Scientist: The target is a luciferase domain-containing protein from Chloroflexota, possibly just one domain of it: MQAAISQWEDVTVVSHRFGGIEFRLGKVEIGHVHRDGLVDIPFTRAIREVVVAEMLAEPHHILPDTGWISFWVGRTGRVEQAIDLMRLSYLQKRSRREPAAAAKAETLPFSQDVLAAAFPVR

The starting design is an 80-residue minibinder: GNIDFSSMSTSELLRLAEKVGKELKKRGFKGLSKEDKVDALEAEWQSKRILAGETSQDATTRNFLIKFLQKFEKEAKELQ

Predicted complex (target, then binder):
Amino acid sequence: MQAAISQWEDVTVVSHRFGGIEFRLGKVEIGHVHRDGLVDIPFTRAIREVVVAEMLAEPHHILPDTGWISFWVGRTGRVEQAIDLMRLSYLQKRSRREPAAAAKAETLPFSQDVLAAAFPVR
Amino acid sequence: GNIDFSSMSTSELLRLAEKVGKELKKRGFKGLSKEDKVDALEAEWQSKRILAGETSQDATTRNFLIKFLQKFEKEAKELQ
């Protein structure tokens, strides 16, 4: 997971509290992973609502009234879904400054409802 | 007097941080920034899980706990 995400353009990896790791695009956090494999990703409420409704992730474990989501990486290859969710966050945040980044999200395995929530001018 | 959190064991820090986090939540996070609210929620949640053996800690854990309790020293004194 870390090896894949750290290769994305302009992504840096920093320590997250309690032994986690955090991925950033410049000063903006795109998500973090706790020591025990809990992945937390900051989305808008609009994105979170669609992602949770489609059972792709859960509301954040301590911030359920926000756009944050939580996703437990299982032993059986759910790592790919965690990476896809992290990439959605990365592309959505990158598109704020570089609108063309939104097109790269079409290769991700997300519904049109998720993509419309993440990139609302599409 | 002031508490020297750096002299406390990590177990003592975890128990106190859980108490402080619970108290700040009970007070509705009054006067806290958004960042301080998140710190308080995470301090309670992670301390509980570590004390219950549901996850483990490292050096960043102790560093966070000390900084958190120093920021909320008043509450820490009341609850210690």

What does the site look like?

Colleague: The target presents His16, Arg17, His34, Leu38 and Trp72 on strands, and Phe18, Arg35, Asp36, His61, Ile62 and Leu63 on loops. The binder meets it with helix 2, the following loop and helix 3. All structures and outcomes here are computed rather than measured, so real binding may differ.

Scientist: With the starting design as the baseline, what does W45Y/Q46L do in helix 2?

Colleague: It is predicted to be harmful. The binder's Trp45 rests against the target's Leu38, His61 and Ile62, while its Gln46 touches target Phe18 and hydrogen-bonds to His34. Tyrosine offers a smaller ring and leucine cannot form that bond, so either could explain why the model finds no reliable placement for this mutant.

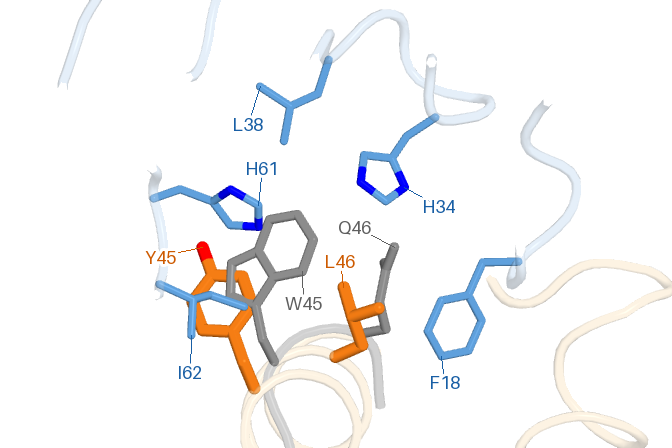
W45Y/Q46L near target Phe18, His34, Leu38, His61 and Ile62, with old side chains gray, new ones orange and target residues blue. In every panel, a dashed line is a polar contact in that particular model; the discussion ignores those that don't recur across predictions.

Scientist: And W45Y paired with L65H, in helix 3?

Colleague: Predicted binding is weaker, and the pose is uncertain. Besides shrinking the ring at binder position 45, this replaces Leu65, a nonpolar partner of target Phe18, with a more polar histidine.

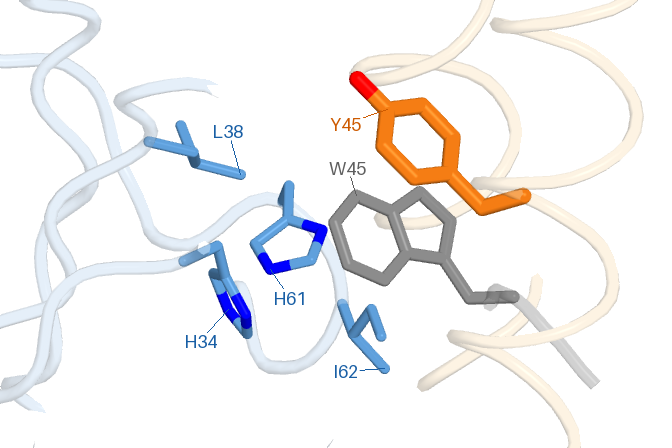
W45Y beside target His34, Leu38, His61 and Ile62.

Scientist: What about W45Y/F64W?

Colleague: That is inferior by the score, with no dependable pose. The binder's Phe64 lies against target Arg17 and Phe18, where tryptophan may be too bulky. W45Y is common to these mutants, which casts suspicion on it, but it never appears alone.

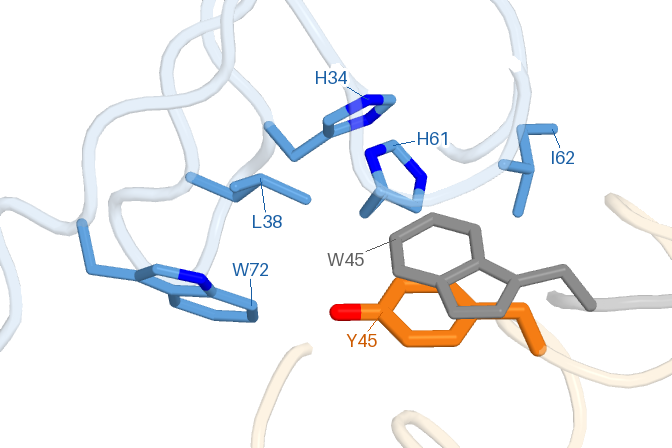
W45Y with target His34, Leu38, His61, Ile62 and Trp72.

Scientist: How does E42H/F64L fare?

Colleague: It is less likely to bind, by the model, which cannot place it firmly. Binder Glu42, in helix 2, leans on target Arg17 and Phe18 and forms a salt bridge with that arginine. Histidine lacks the negative charge, and leucine at 64 gives up an aromatic face toward the same pair.

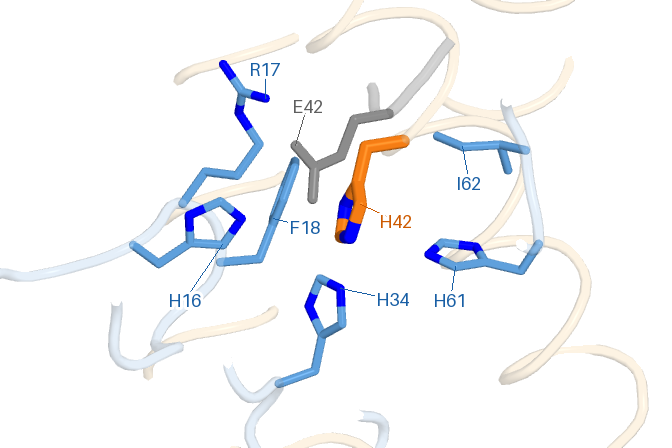
E42H among target His16, Arg17, Phe18, His34, His61 and Ile62.

Scientist: What happens with D58V/T61D in the binder's loop?

Colleague: It is predicted to boost binding, and becomes the baseline. Binder Asp58 has a salt bridge to target Arg35 and a hydrogen bond to the Gly19 backbone; valine instead nestles against target Phe18 and Asp36. Binder Asp61 keeps threonine's contact with Phe18 and adds a hydrogen bond to its backbone.

Elsewhere, the binder's Gln57 backbone gains a hydrogen bond to target Arg35, while binder Asp39, Thr55 and Ser56 lose their contacts with target Arg17, Asp36 and Arg35, respectively. Covering Phe18 more closely may outweigh those losses, though neither substitution can take sole credit.

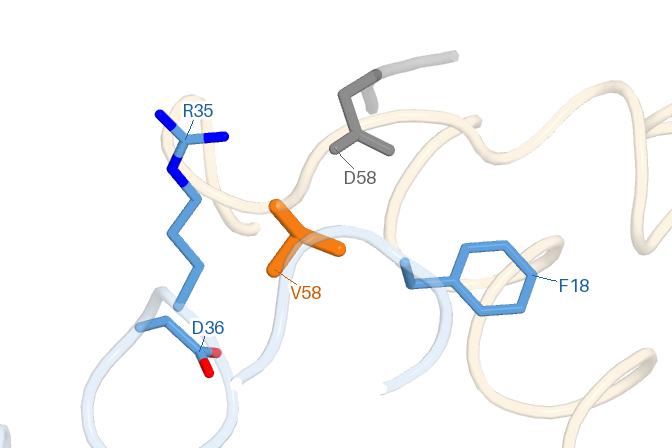
D58V near target Phe18, Arg35 and Asp36, with the old binder laid onto the new pose.

Scientist: From that baseline, what does R49A/I50V do in helix 2?

Colleague: Predicted binding is much weaker, and no convincing complex emerges. Alanine cannot reproduce binder Arg49's salt bridge to target Asp36, and valine is one carbon smaller than Ile50, which touches target Phe18.

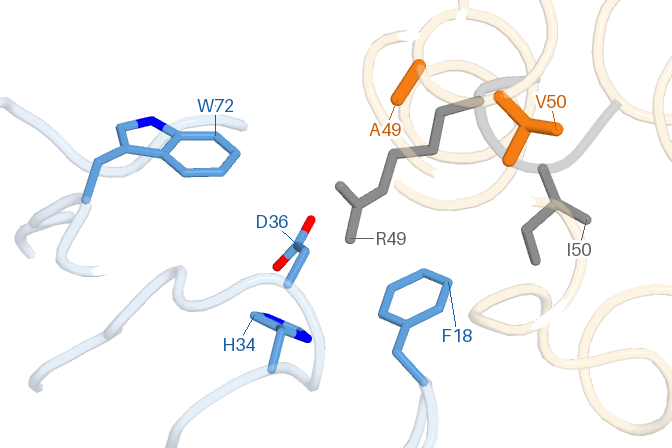
R49A/I50V with target Phe18, His34, Asp36 and Trp72.

Scientist: And S11E/S47A, in helices 1 and 2?

Colleague: They are predicted to diminish binding. Neither position holds a steady target contact, before or after. Binder Trp45 picks up target Trp72 and binder Thr55 regains Asp36, while the binder's Gln57 loses its bond to Arg35 and its Val58 leaves Asp36. These indirect shifts give no clear explanation.

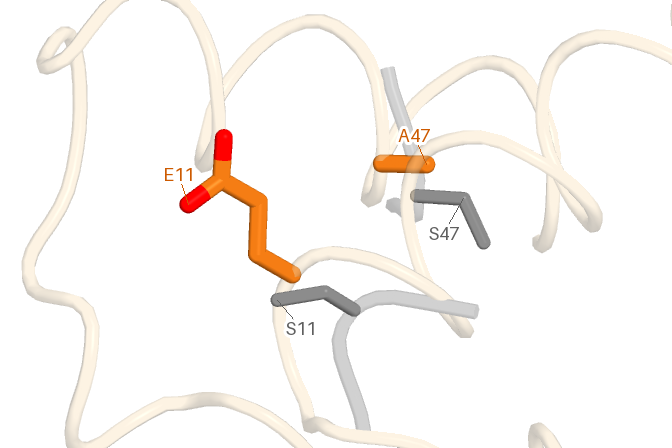
S11E/S47A, with no target residue close enough to draw.

Scientist: How about E42I/Q46N?

Colleague: The mutant is far inferior by the score, and its placement is unresolved. Isoleucine removes the charge that binder Glu42 offers target Arg17. Asparagine keeps the amide of binder Gln46 but shortens its reach, perhaps too much to meet target Phe18.

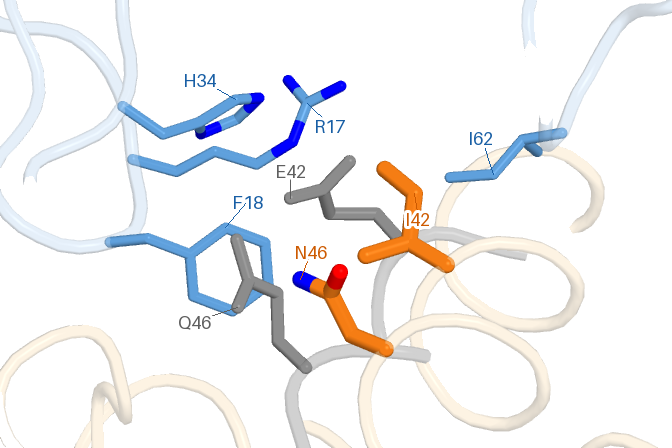
E42I/Q46N near target Arg17, Phe18, His34 and Ile62.

Scientist: What does Q46E/I50F give?

Colleague: It is predicted to be very harmful, with no trustworthy pose. Both original binder residues touch target Phe18. Glutamate brings a charge next to that nonpolar ring, and phenylalanine may crowd a space that fits isoleucine.

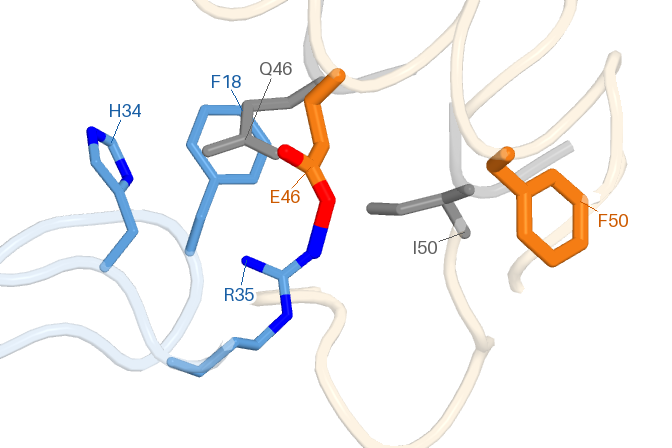
Q46E/I50F beside target Phe18, His34 and Arg35.

Scientist: And R49Q/Q57S?

Colleague: This one is much less likely to bind, by the model, and has no settled orientation. Glutamine is polar but neutral, so it cannot replace binder Arg49's salt bridge to target Asp36. Binder Gln57 bonds to target Arg35 through its backbone, which serine retains, so the missing charge is the easier explanation, though unproven.

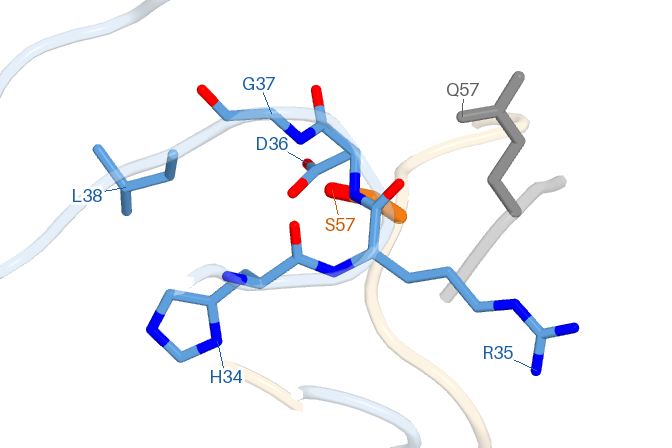
Q57S near target His34, Arg35, Asp36 and Leu38, with the mutant laid onto the earlier design's pose.

Scientist: What is the effect of A59T/F64I?

Colleague: Predicted binding is weaker, and the model is unsure where the binder sits. Ala59, in the binder's loop, only grazes target Phe18, Gly19 and Arg35, and threonine adds bulk there. Isoleucine at 64 stays hydrophobic, but may cover target Arg17 and Phe18 less well than a flat ring.

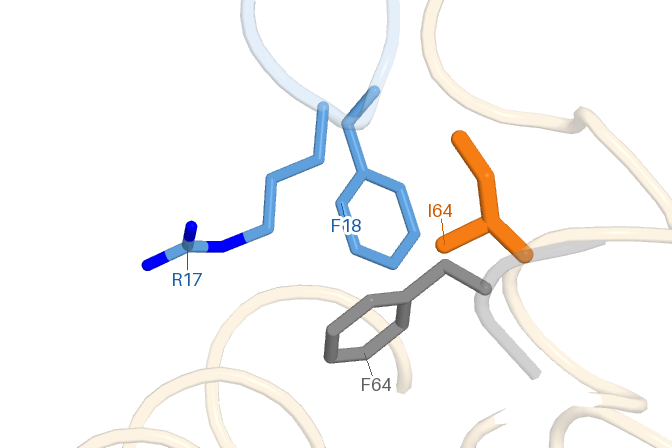
F64I by target Arg17 and Phe18, with the mutant laid onto the earlier design's pose.

Scientist: What about T10D/S11E in helix 1?

Colleague: The pair is predicted to boost binding greatly, and is carried forward as the baseline. Neither position contacts the target steadily, with old or new side chains. Binder Leu65 regains its contact with target Phe18, but that hardly accounts for so large a change. Acidic residues near a helix's start can stabilize it, which is one possibility. However, S11E also appears in the inferior mutant with S47A, and T10D is never tested alone.

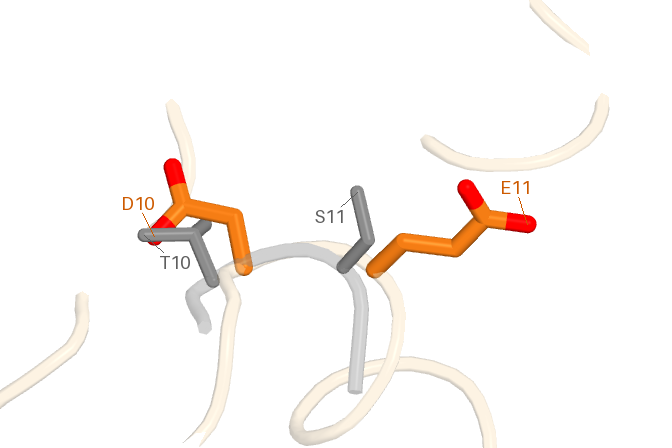
T10D/S11E, with no target residue near enough to be shown.

Scientist: Against this baseline, how does L41Q/L65E do?

Colleague: It is far inferior by the score, and lacks a credible pose. Binder Leu41, in helix 2, meets target Ile62, and binder Leu65 meets target Phe18. Both nonpolar pairings receive a polar side chain, which is probably costly to shield from water.

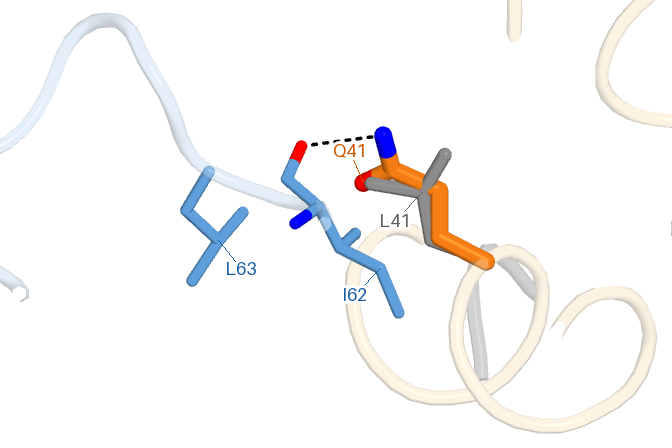
L41Q next to target Ile62 and Leu63.

Scientist: And Q46F/Q57H?

Colleague: Predicted binding is much weaker, with the arrangement left in doubt. In this baseline, binder Gln46 touches target Phe18 and hydrogen-bonds to His34, while binder Gln57 lies along target Arg35 and Asp36. Phenylalanine cannot make that bond, and both new rings may fit less readily than flexible glutamines.

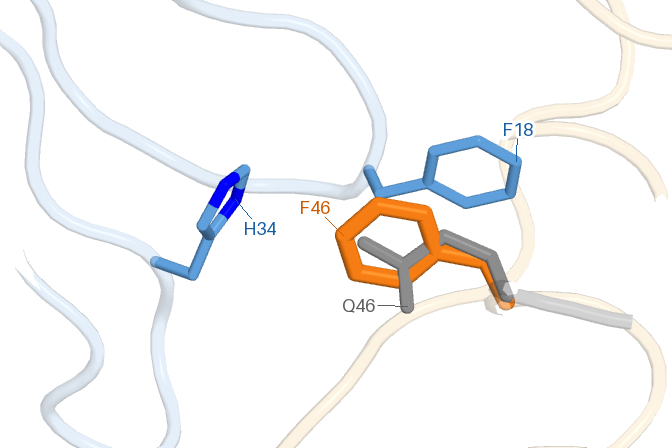
Q46F beside target Phe18 and His34.

Scientist: What comes of Q46R/F64Y?

Colleague: It is predicted to diminish binding sharply. Yet binder Arg46 keeps the Phe18 contact and His34 hydrogen bond, and adds packing on His34 and a salt bridge to target Asp36. Binder Tyr64 still meets target Arg17 and Phe18.

Around them, binder Glu42 gives up its salt bridge to target Arg17 and reaches His61 and Ile62, while binder Asp39 pairs with Arg17 instead. The binder's Trp45 loses target His34, and its Gln57 loses Arg35. This rearrangement may be the cost, but the contacts don't settle it: new bonds need not mean a better design.

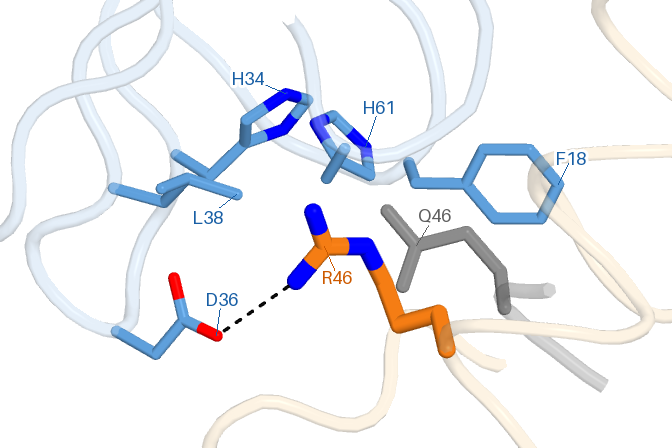
Q46R with target Phe18, His34, Asp36, Leu38 and His61.

Scientist: How does W45I/F64L compare?

Colleague: By the model, it is much less likely to bind, and no firm pose appears. Binder Trp45 spans target His34, Leu38, His61 and Ile62, a breadth isoleucine is unlikely to match. Leucine also removes the ring facing target Arg17 and Phe18, suggesting that hydrophobicity alone is not enough.

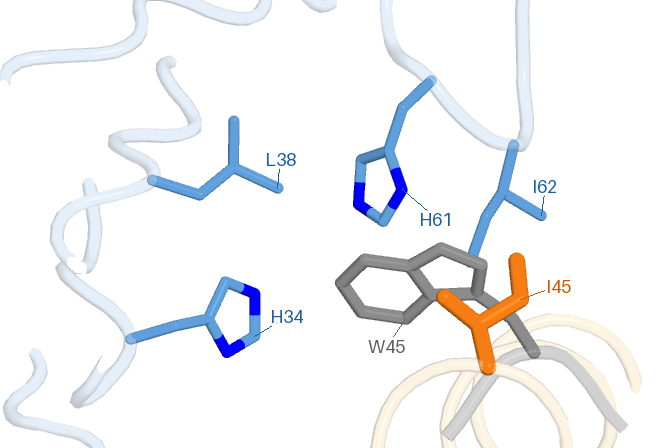
W45I amid target His34, Leu38, His61 and Ile62.

Scientist: And R49N/D61S?

Colleague: These substitutions are predicted to be very harmful, leaving the binder without a clear placement. Asparagine at 49 is short and neutral, unable to form a salt bridge with target Asp36. Serine may not reach the target's Phe18 backbone as binder Asp61 does.

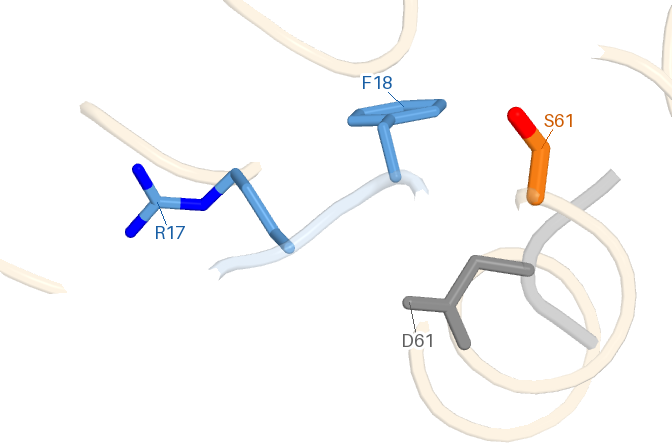
D61S near target Arg17 and Phe18.

Scientist: What does R49Q/F64N do?

Colleague: Predicted binding is far weaker, and the pose cannot be pinned down. The binder gives up its positive charge opposite target Asp36, and a small polar amide replaces its ring against target Arg17 and Phe18. Either could be responsible.

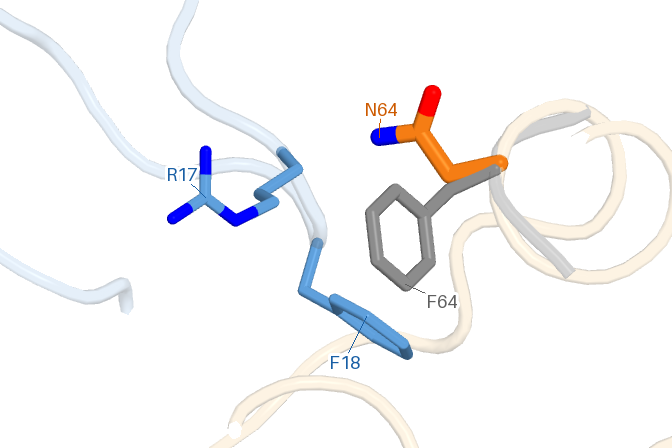
F64N by target Arg17 and Phe18, with the mutant laid onto the earlier design's pose.

Scientist: Which design is best overall?

Colleague: The one carrying T10D/S11E/D58V/T61D, which is far superior to the start by the score and has a confidently predicted interface: GNIDFSSMSDEELLRLAEKVGKELKKRGFKGLSKEDKVDALEAEWQSKRILAGETSQVATDRNFLIKFLQKFEKEAKELQ

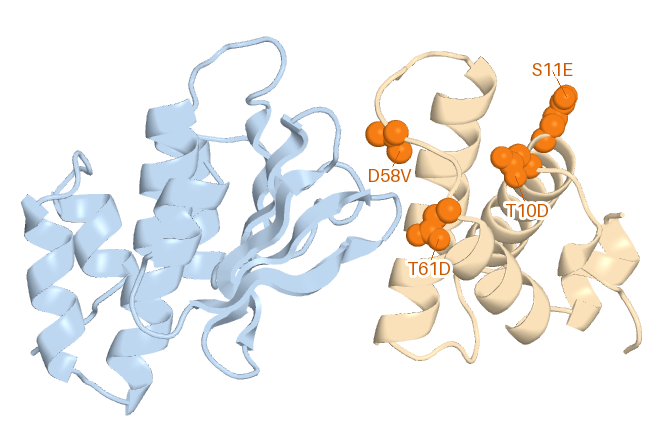
The whole final complex, with the target pale blue, the binder pale orange and side chains that differ from the start as orange spheres.

Scientist: So what does this target want from a binder?

Colleague: The predictions favor surrounding target Phe18. The binder does this with nonpolar Ile50, Val58, Phe64 and Leu65, joined by Glu42, Gln46 and Asp61. On the neighboring patch, the binder's broad Trp45 covers target His34, Leu38, His61 and Ile62, while its Leu41 and Val38 supply nonpolar partners for target Ile62 and Leu63.

They also favor well-placed polar groups: an acid at binder position 42 for target Arg17, glutamine at 46 for His34, arginine at 49 for Asp36, and aspartate at 61 for the Phe18 backbone. In the binder's loop, Thr55 hydrogen-bonds to target Asp36, and Gln57 rests on Arg35 and Asp36. The acidic pair at binder positions 10 and 11 is favored too, for reasons the interface doesn't reveal.

The predictions argue against shrinking binder Trp45, neutralizing Glu42 or Arg49, making Leu41 or Leu65 polar, and replacing Gln46 or Phe64, even with similar residues. Since every mutant carries two substitutions, these preferences are inferences from pairs rather than verdicts on single residues.